A single tryptophan stands out in the binding site of this bacterial NYN domain-containing protein, on a helix that also presents valine, leucine and methionine side chains. The starting design against it was a 68-residue minibinder.

Target sequence: MLKKKKQRIYAFIDSQNLNVSTQKFGWKMDWRKFRKFLKDKYGVTRAYLFIGYVPEMMEMYEFLHGLGYGVVLKPTLEMHRIPKDASIKLEGEDKKPVKGNVDADMVLWTMKEMPNYDKAVIVTGDGDFFTLIEYLKEQGRLHKLLTPNVHYSSLFKPFQKNIEQLGKYHRQLSYKSRKPTPK

Starting design: MVLSDDMSFDDLLERLKTASPDEIAQIISFALSQFRRRGLSPASARRFFERVDDVLEARPDWGYFVLQ

Predicted structure:
């Protein structure tokens, strides 16, 4: 008797939104527990973390990769502002820091990986991902929208049946080794 | 940035060659809405985003590392 074919479920994770949001609510994600949670609860077969690249943090990125995450690192673009020929001066330009655009990378990866997955889990509370999530839902590809807390974008109302709030699982997902720091 | 419904996908790709990071995100989101609005197939959307990736990878100020 043939078994039903296993679904390929990919998670795409806005790590900065998750980190900021969980810390605002008084807890910190244990990334090992989160990878297992994604597999056990939602059947995630591959998980991508989207992070701005800081060269000093390479050991952390290797650690996350060792936990079973694909780690997509976006270098900051500000380091490309100055021309190689120092004799040329750009009049009027600002040294505005160019953030690594994790939003664009996450959308791009989600779209180009579509041949490789049947359903996607999107992990963010940021409304900038509305159009991606709407498209996935219309294509029958949205498995879950995991929001870090209750204060997710009001734009996500049409997705309420797919939403789960990660804050509900903070006891299962929290990093617990920290001792309180003195005030 | 002003984006209109009568722009072609080739127009969007051309804009990506010089777009700021915020503009790139706006162009990508706009393109997704146009695939929905025009009823274009998922295969057409995927091919467009492969072209987006090609345009951005040609920029000296774009890049990323992947640990897979």
């Amino acid at each position: 008797m043939l078994k039903k074919k296993k679904q390929r479920i990919y998670a795409f994770i806005d790590s900065q939104n998750l980190n900021v949001s969980t810390q605002k609510f008084g807890w910190k994600m244990d990334w090992r527990k989160f990878r297992k949670f994604l597999k056990d609860k939602y059947g995630v077969t591959r998980a991508y973390l989207f992070i701005g690249y800081v060269p000093e943090m390479m050991e952390m990125y290797e650690f996350l990769h060792g936990l079973g995450y694909g780690v997509v690192l976006k270098p900051t673009l500000e380091m490309h502002r100055i021309p190689k020929d120092a004799s040329i001066k750009l009049e009027g330009e600002d040294k505005k820091p160019v953030k690594g655009n994790v939003d664009a990378d996450m959308v791009l990866w989600t779209m180009k990986e579509m041949p490789n997955y049947d359903k996607a889990v999107i992990v963010t509370g940021d409304g900038d991902f509305f159009t991606l999530i709407e498209y996935l839902k219309e294509q029958g590809r949205l498995h879950k929208l995991l929001t870090p807390n209750v204060h997710y974008s009001s734009l996500f109302k049409p997705f309420q049946k797919n939403i789960e709030q990660l804050g509900k699982y903070h006891r299962q997902l929290s990093y617990k080794s920290r001792k309180p720091t003195p005030k | 940035m002003v984006l209109s419904d009568d722009m072609s996908f080739d127009d969007l790709l051309e804009r990506l060659k010089t777009a700021s990071p915020d503009e790139i995100a706006q162009i990508i989101s706009f393109a997704l809405s146009q695939f929905r609005r025009r009823g274009l197939s998922p295969a057409s959307a995927r091919r467009f985003f492969e072209r987006v990736d090609d345009v951005l990878e040609a920029r000296p100020d774009w890049g990323y590392f992947v640990l897979q």

Every structure and every change in binding described here was predicted by computation, and none was checked by measurement.

The binder's second helix laid I28 against target A104 and V107, and L32 among target M111, T131, L132 and Y135. Its third helix set F49 on target L108 and M111. A short binder strand paired with the target's V71 and L73 through the backbones of L67 and F65, with V66 resting on that tryptophan, W109. Each variant was built on the working design, the best so far, and compared with it. Substitutions always refer to the binder.

## L32F+F35G+L67M

Applied to the starting design, L32F+F35G+L67M was predicted to be highly detrimental to binding. The variant could not be placed reliably on the target. It altered L32 in its hydrophobic patch and L67 beside target Y61, E62 and H65, and put a helix-weakening glycine at 35, so the cause could not be singled out.

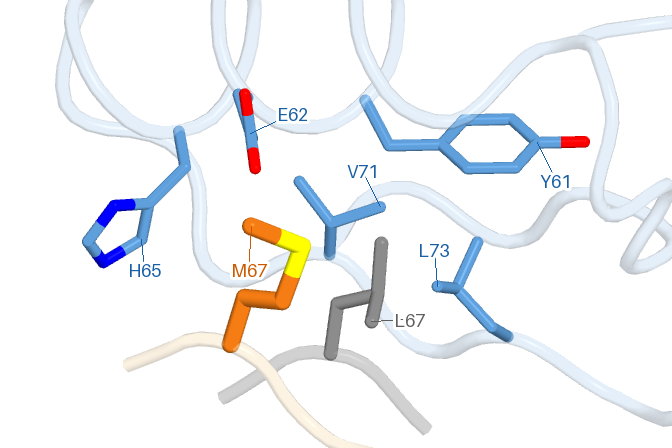
L67M beside target Y61, E62, H65 and V71, with the old side chain gray, the new one orange and target residues blue. In every panel, a dashed line is a polar contact in that particular model; the text goes by what most predictions agree on, which may be fewer bonds.

## A45K+F49M+F65R

With A45K+F49M+F65R, the binder was expected to bind far more loosely. No dependable complex emerged. Both phenylalanines had covered hydrophobic surface, F65 at target Y53 and L73, and the new charges at 45 and 65 may have suited their surroundings poorly.

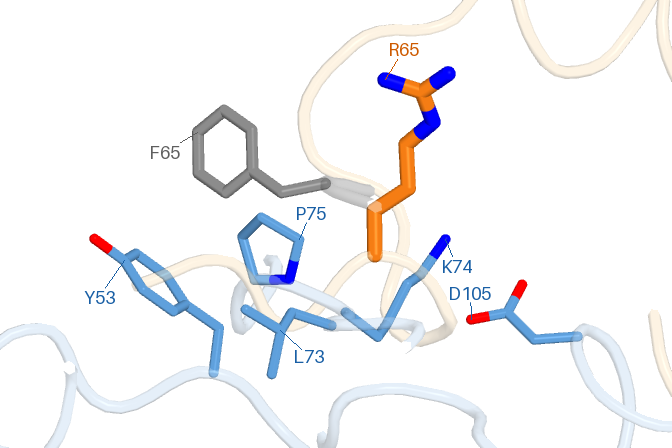
F65R near target Y53 and L73, with the variant laid onto the earlier design's pose.

## F65I

The F65I variant gained predicted affinity and became the working design. Isoleucine kept the same packing against target Y53 and L73 and the backbone hydrogen bond to L73, so the contacts did not explain the gain. One possibility is that its beta-branched side chain favored the strand conformation.

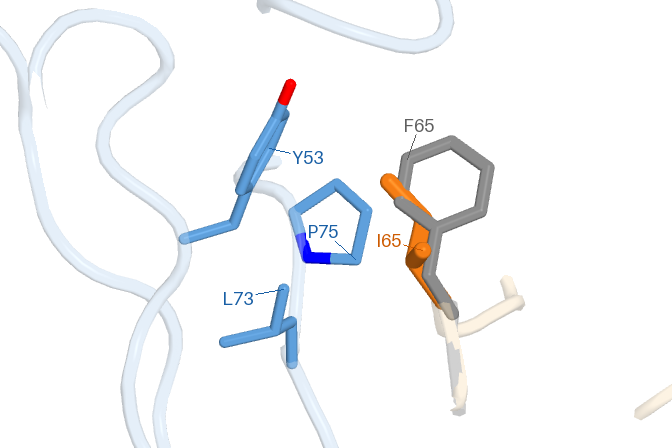
F65I beside target Y53, L73 and P75.

## R36N+A45L+F49M+Y64W

The R36N+A45L+F49M+Y64W variant bound worse in the model. Binder W64 spread over more surface, including target P75 and L108, but gave up the tyrosine's hydrogen bond to target K112. L45 reached target T131, and M49 stayed on the hydrophobic helix face. N36 lost the salt bridges to target E134 and E138, and binder D53 lost its own to K112. The added packing apparently did not compensate.

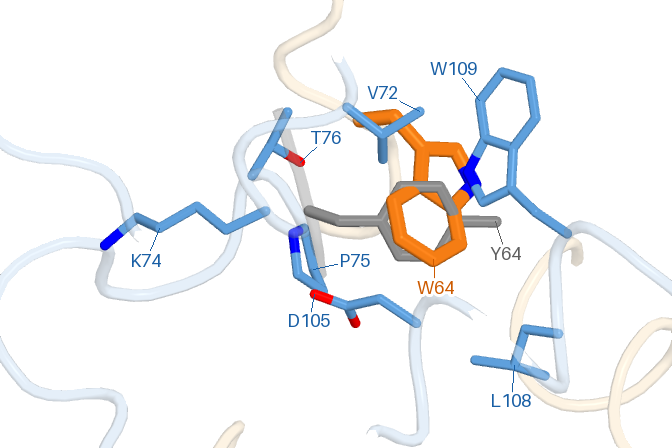
Y64W among target V72, P75, D105, L108 and W109.

## D22Y+I28R+D61S+Y64N

D22Y+I28R+D61S+Y64N was predicted to harm binding severely, and its position on the target was uncertain. Arginine at 28 brought a charge to a spot facing target A104, V107 and L108, while asparagine removed the ring that had lain on target V72 and W109. Either could have contributed, as could losing binder D22's hydrogen bond to target N101.

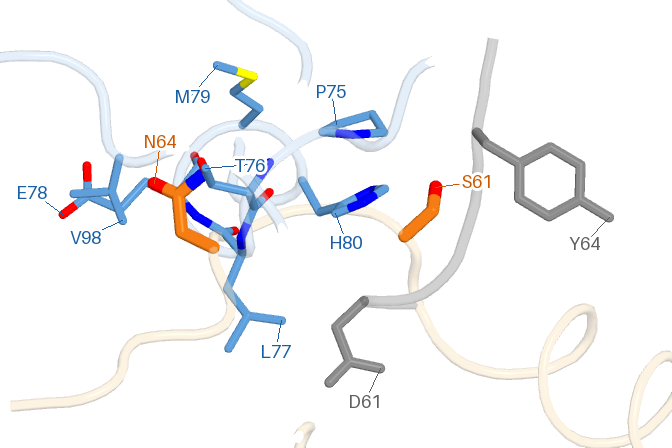
Y64N and D61S near target P75, L77 and H80, with the variant laid onto the earlier design's pose.

## S29K+R36P+P42I

Once S29K+R36P+P42I was adopted, the modelled binder held the target much more tightly, and all three substitutions were carried forward. Where serine had only grazed the surface, K29 formed a salt bridge with target D103, hydrogen-bonded to the D128 backbone and lay against T131. I42 gave the third helix a hydrophobic contact with target M114 and Q139. P36 traded arginine's salt bridges for packing on target Y135, and binder D53's salt bridge also disappeared. The substitutions' separate shares were unknown.

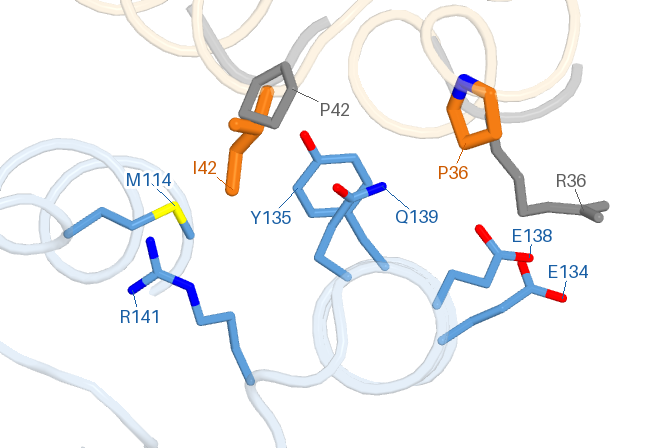
R36P and P42I near target M114, E134, Y135, E138 and Q139.

## E50Q

The E50Q variant roughly kept the working design's predicted affinity and was not retained. Neither side chain made lasting contact with the target, and a new hydrogen bond from binder Y64 to target D105 brought no evident benefit.

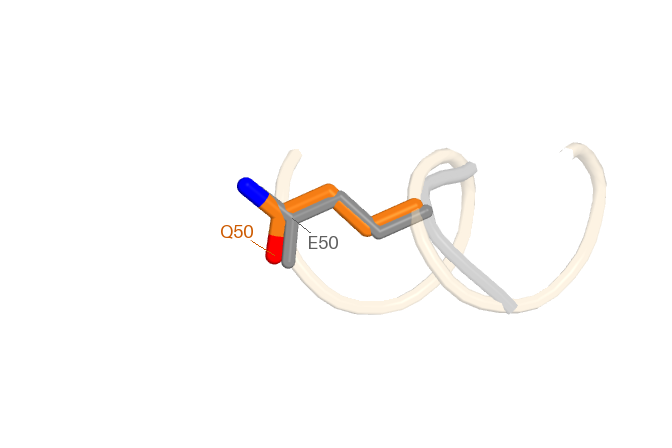
E50Q, with no target residue close enough to be drawn.

## L32F

The L32F variant was computed to bind far worse. The ring kept leucine's partners and added target V107, but binder K29 lost its hold on target D128 and T131, and P36 left Y135. The patch probably lacked room for phenylalanine, which may have nudged the helix out of place.

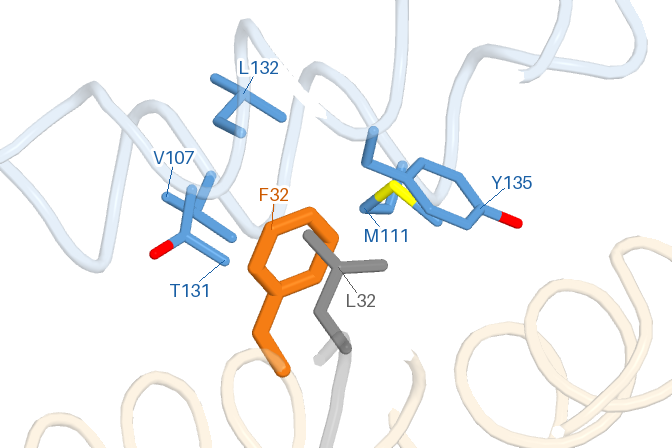
L32F among target V107, M111, T131, L132 and Y135.

## F49W+Y64I+V66W

F49W+Y64I+V66W was predicted to be very damaging to binding, with no trustworthy arrangement of the complex. Binder F49 had already fitted against target V107, L108 and M111, and V66 against W109, so tryptophans may have crowded both places. The variant also removed binder Y64's ring from target V72, D105 and W109.

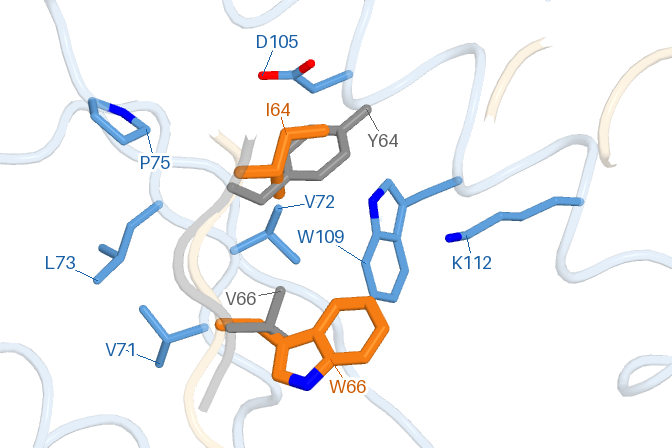
Y64I and V66W near target V72, D105, W109 and K112.

## D22E

With D22E, the binder was expected to bind much as before, and the working design stayed unchanged. Aspartate had only brushed target N101, and the longer glutamate found no steady partner at this edge of the site.

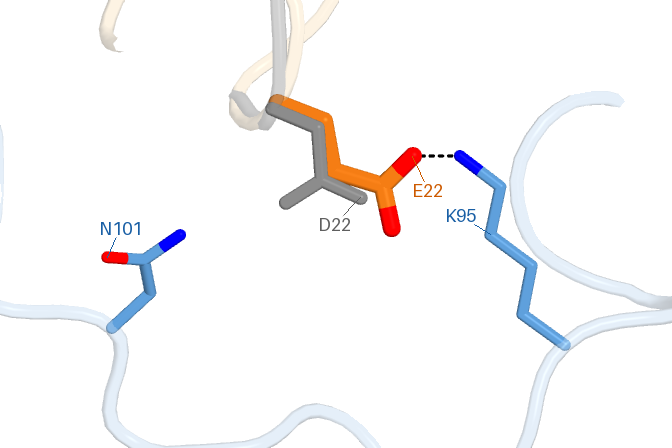
D22E near target K95 and N101.

## I28V+K29I+F35V+R46D

The I28V+K29I+F35V+R46D variant lost a great deal of predicted affinity. The shorter V28 no longer reached target A104, and I29 could form neither the salt bridge to target D103 nor the hydrogen bond to D128. D46 largely withdrew from target M114 and P115, nonpolar neighbors with little to offer a carboxylate. V35's new contact with target Y135 was evidently not enough.

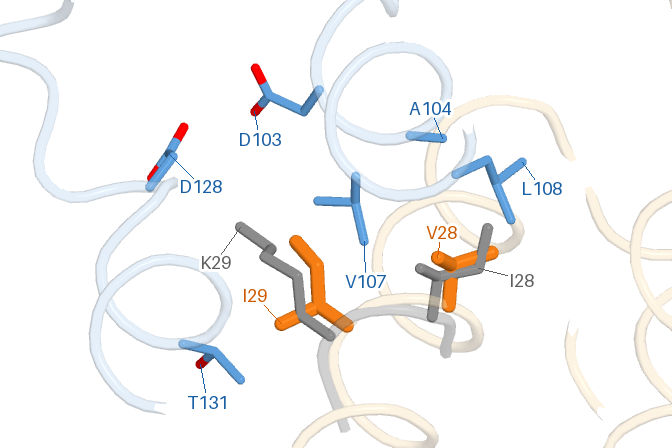
K29I and I28V near target D103, A104, V107, D128 and T131.

## A45E+W62Y+I65G

The A45E+W62Y+I65G variant bound much worse in the model, despite new hydrogen bonds from E45 to target Y135 and from Y62 to target D105. G65 kept the backbone pairing but had no side chain to cover target Y53 and L73, and its flexibility may have loosened the strand. Binder W62's packing on target K74 and L108 was lost, as were K29's contacts with target D128 and T131.

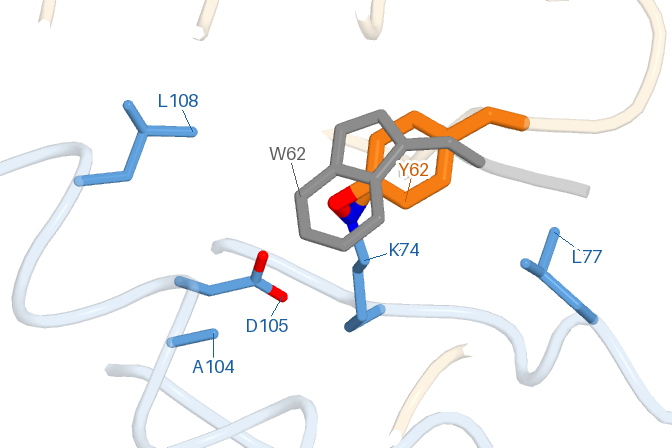
W62Y near target K74, D105 and L108.

## K29N+L32E+P36M+I42S

K29N+L32E+P36M+I42S was predicted to be strongly detrimental, and the binder had no convincing placement. Glutamate at 32 put a charge into the hydrophobic patch around target M111 and L132, a likely penalty. The variant also removed the lysine that paired with target D103 and the isoleucine that lay on target M114.

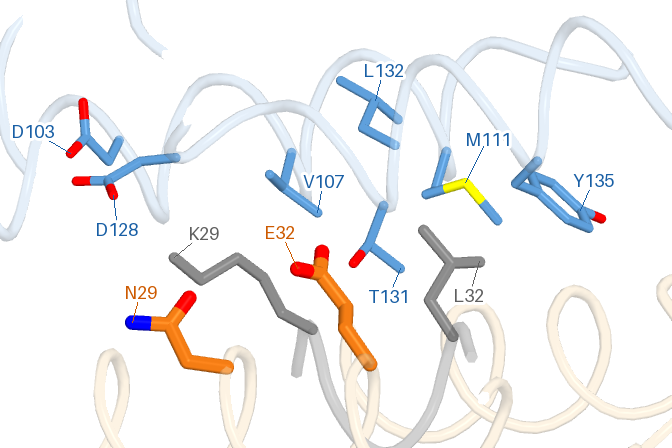
L32E and K29N near target D103, M111, T131, L132 and Y135.

## A25G+R46V+E50Q+W62L

With A25G+R46V+E50Q+W62L, the modelled binder bound more tightly, and this became the working design. V46 met target M114 and P115 without arginine's charge. Q50 now lay against target K112 and hydrogen-bonded to its backbone, although E50Q alone had been neutral. G25 and L62 made only glancing contact. Binder L32 gained target V107 and I42 gained R141, while K29 let go of D128 and T131. This suggested that the helices had settled slightly differently, with no single substitution clearly responsible.

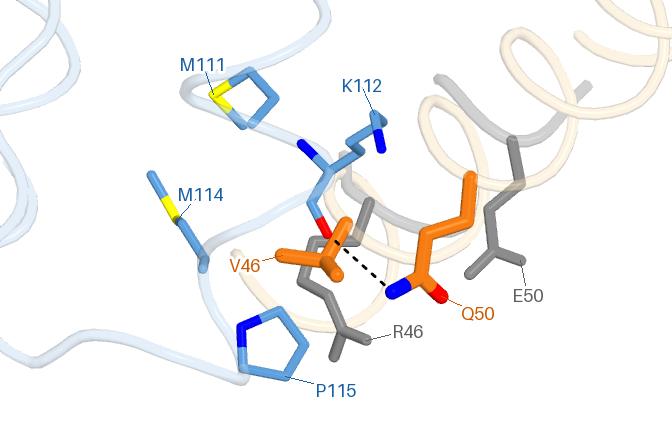
R46V and E50Q beside target M111, K112, M114 and P115.

## D22S+Q26R+I28A+L67I

The D22S+Q26R+I28A+L67I variant lost predicted affinity. A28 kept target V107 but fell short of A104. I67 preserved the strand pairing yet no longer packed against target E62 and V71, and binder Q50's hydrogen bond vanished. Positions 22 and 26 hardly met the target, making thinner packing the likelier explanation.

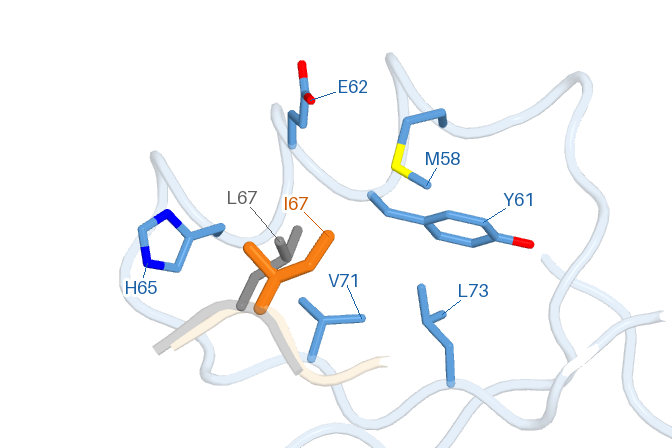
L67I beside target Y61, E62, H65 and V71.

## K29N+Q50E+I65F

The K29N+Q50E+I65F variant was computed to bind worse. N29 gave up the salt bridge with target D103, E50 lost contact with target K112, and F65 kept target L73 but left Y53. The result agreed with the earlier preference for isoleucine at 65, though all three changes may have mattered.

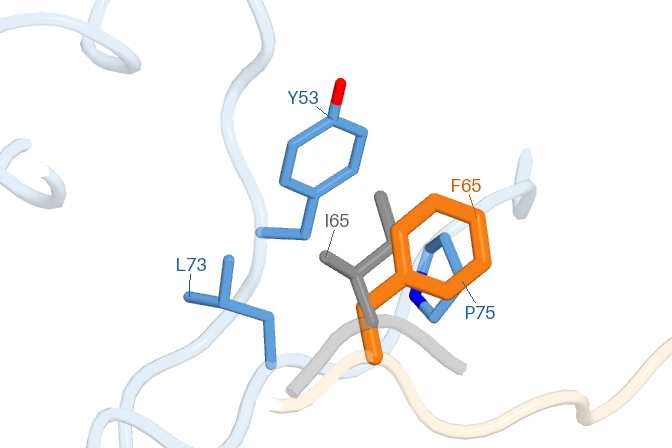
I65F beside target Y53, L73 and P75.

## D22F+I42H+A45L+L67D

D22F+I42H+A45L+L67D was predicted to weaken binding. H42 added hydrogen bonds to target Y135 and Q139, L45 packed against target M111 and Y135, and F22 stayed peripheral. However, D67 lost leucine's packing and its backbone bond to target V71, and binder I65 came unpaired from target L73. The loss of strand pairing probably outweighed the gains on the helices.

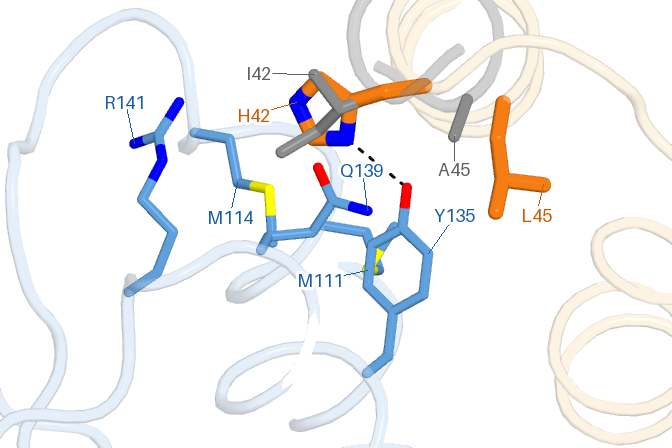
I42H and A45L near target M111, M114, Y135 and Q139.

## What the predictions favored

The best design combined F65I, S29K+R36P+P42I and A25G+R46V+E50Q+W62L. It was predicted to bind far better than the start, with a confidently modelled interface.

Final design: MVLSDDMSFDDLLERLKTASPDEIGQIIKFALSQFPRRGLSIASAVRFFQRVDDVLEARPDLGYIVLQ

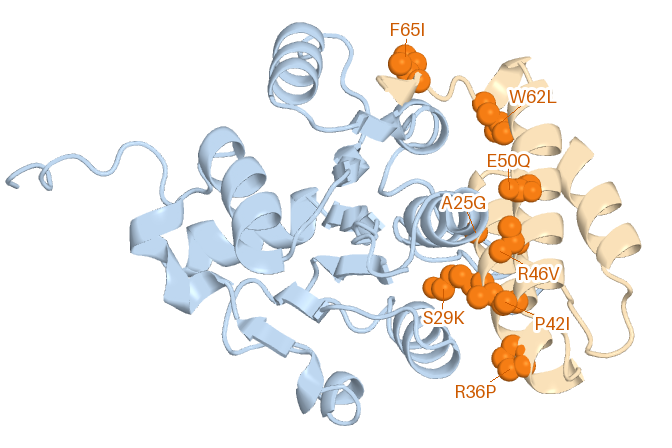
The final complex, with the target pale blue, the binder pale orange and side chains that differ from the start shown as orange spheres.

The predictions favored a hydrophobic core of binder I28, L32 and F49 against the target surface formed by A104, V107, L108, M111, L132 and Y135. They also favored a paired strand carrying I65, V66 and L67, which bonded to the backbone of target L73 and V71 and covered W109. Position 65 preferred isoleucine to phenylalanine, and position 32 clearly preferred leucine to phenylalanine.

Around the core, the better designs had lysine at 29 for target D103, small or branched nonpolar residues at 36, 42 and 46 for target Y135, M114 and P115, and Q50 and D53 beside target K112. These preferences were less certain, since they came from combined changes or from contacts alone.

The predictions argued against extra bulk at 32 and, more tentatively, against charges at 28, 32, 65 or 67, tryptophans at 49 or 66, and trimming the side chains at 28 or 65. Additional contacts offered no expected benefit in variants that also disturbed the core or the strand.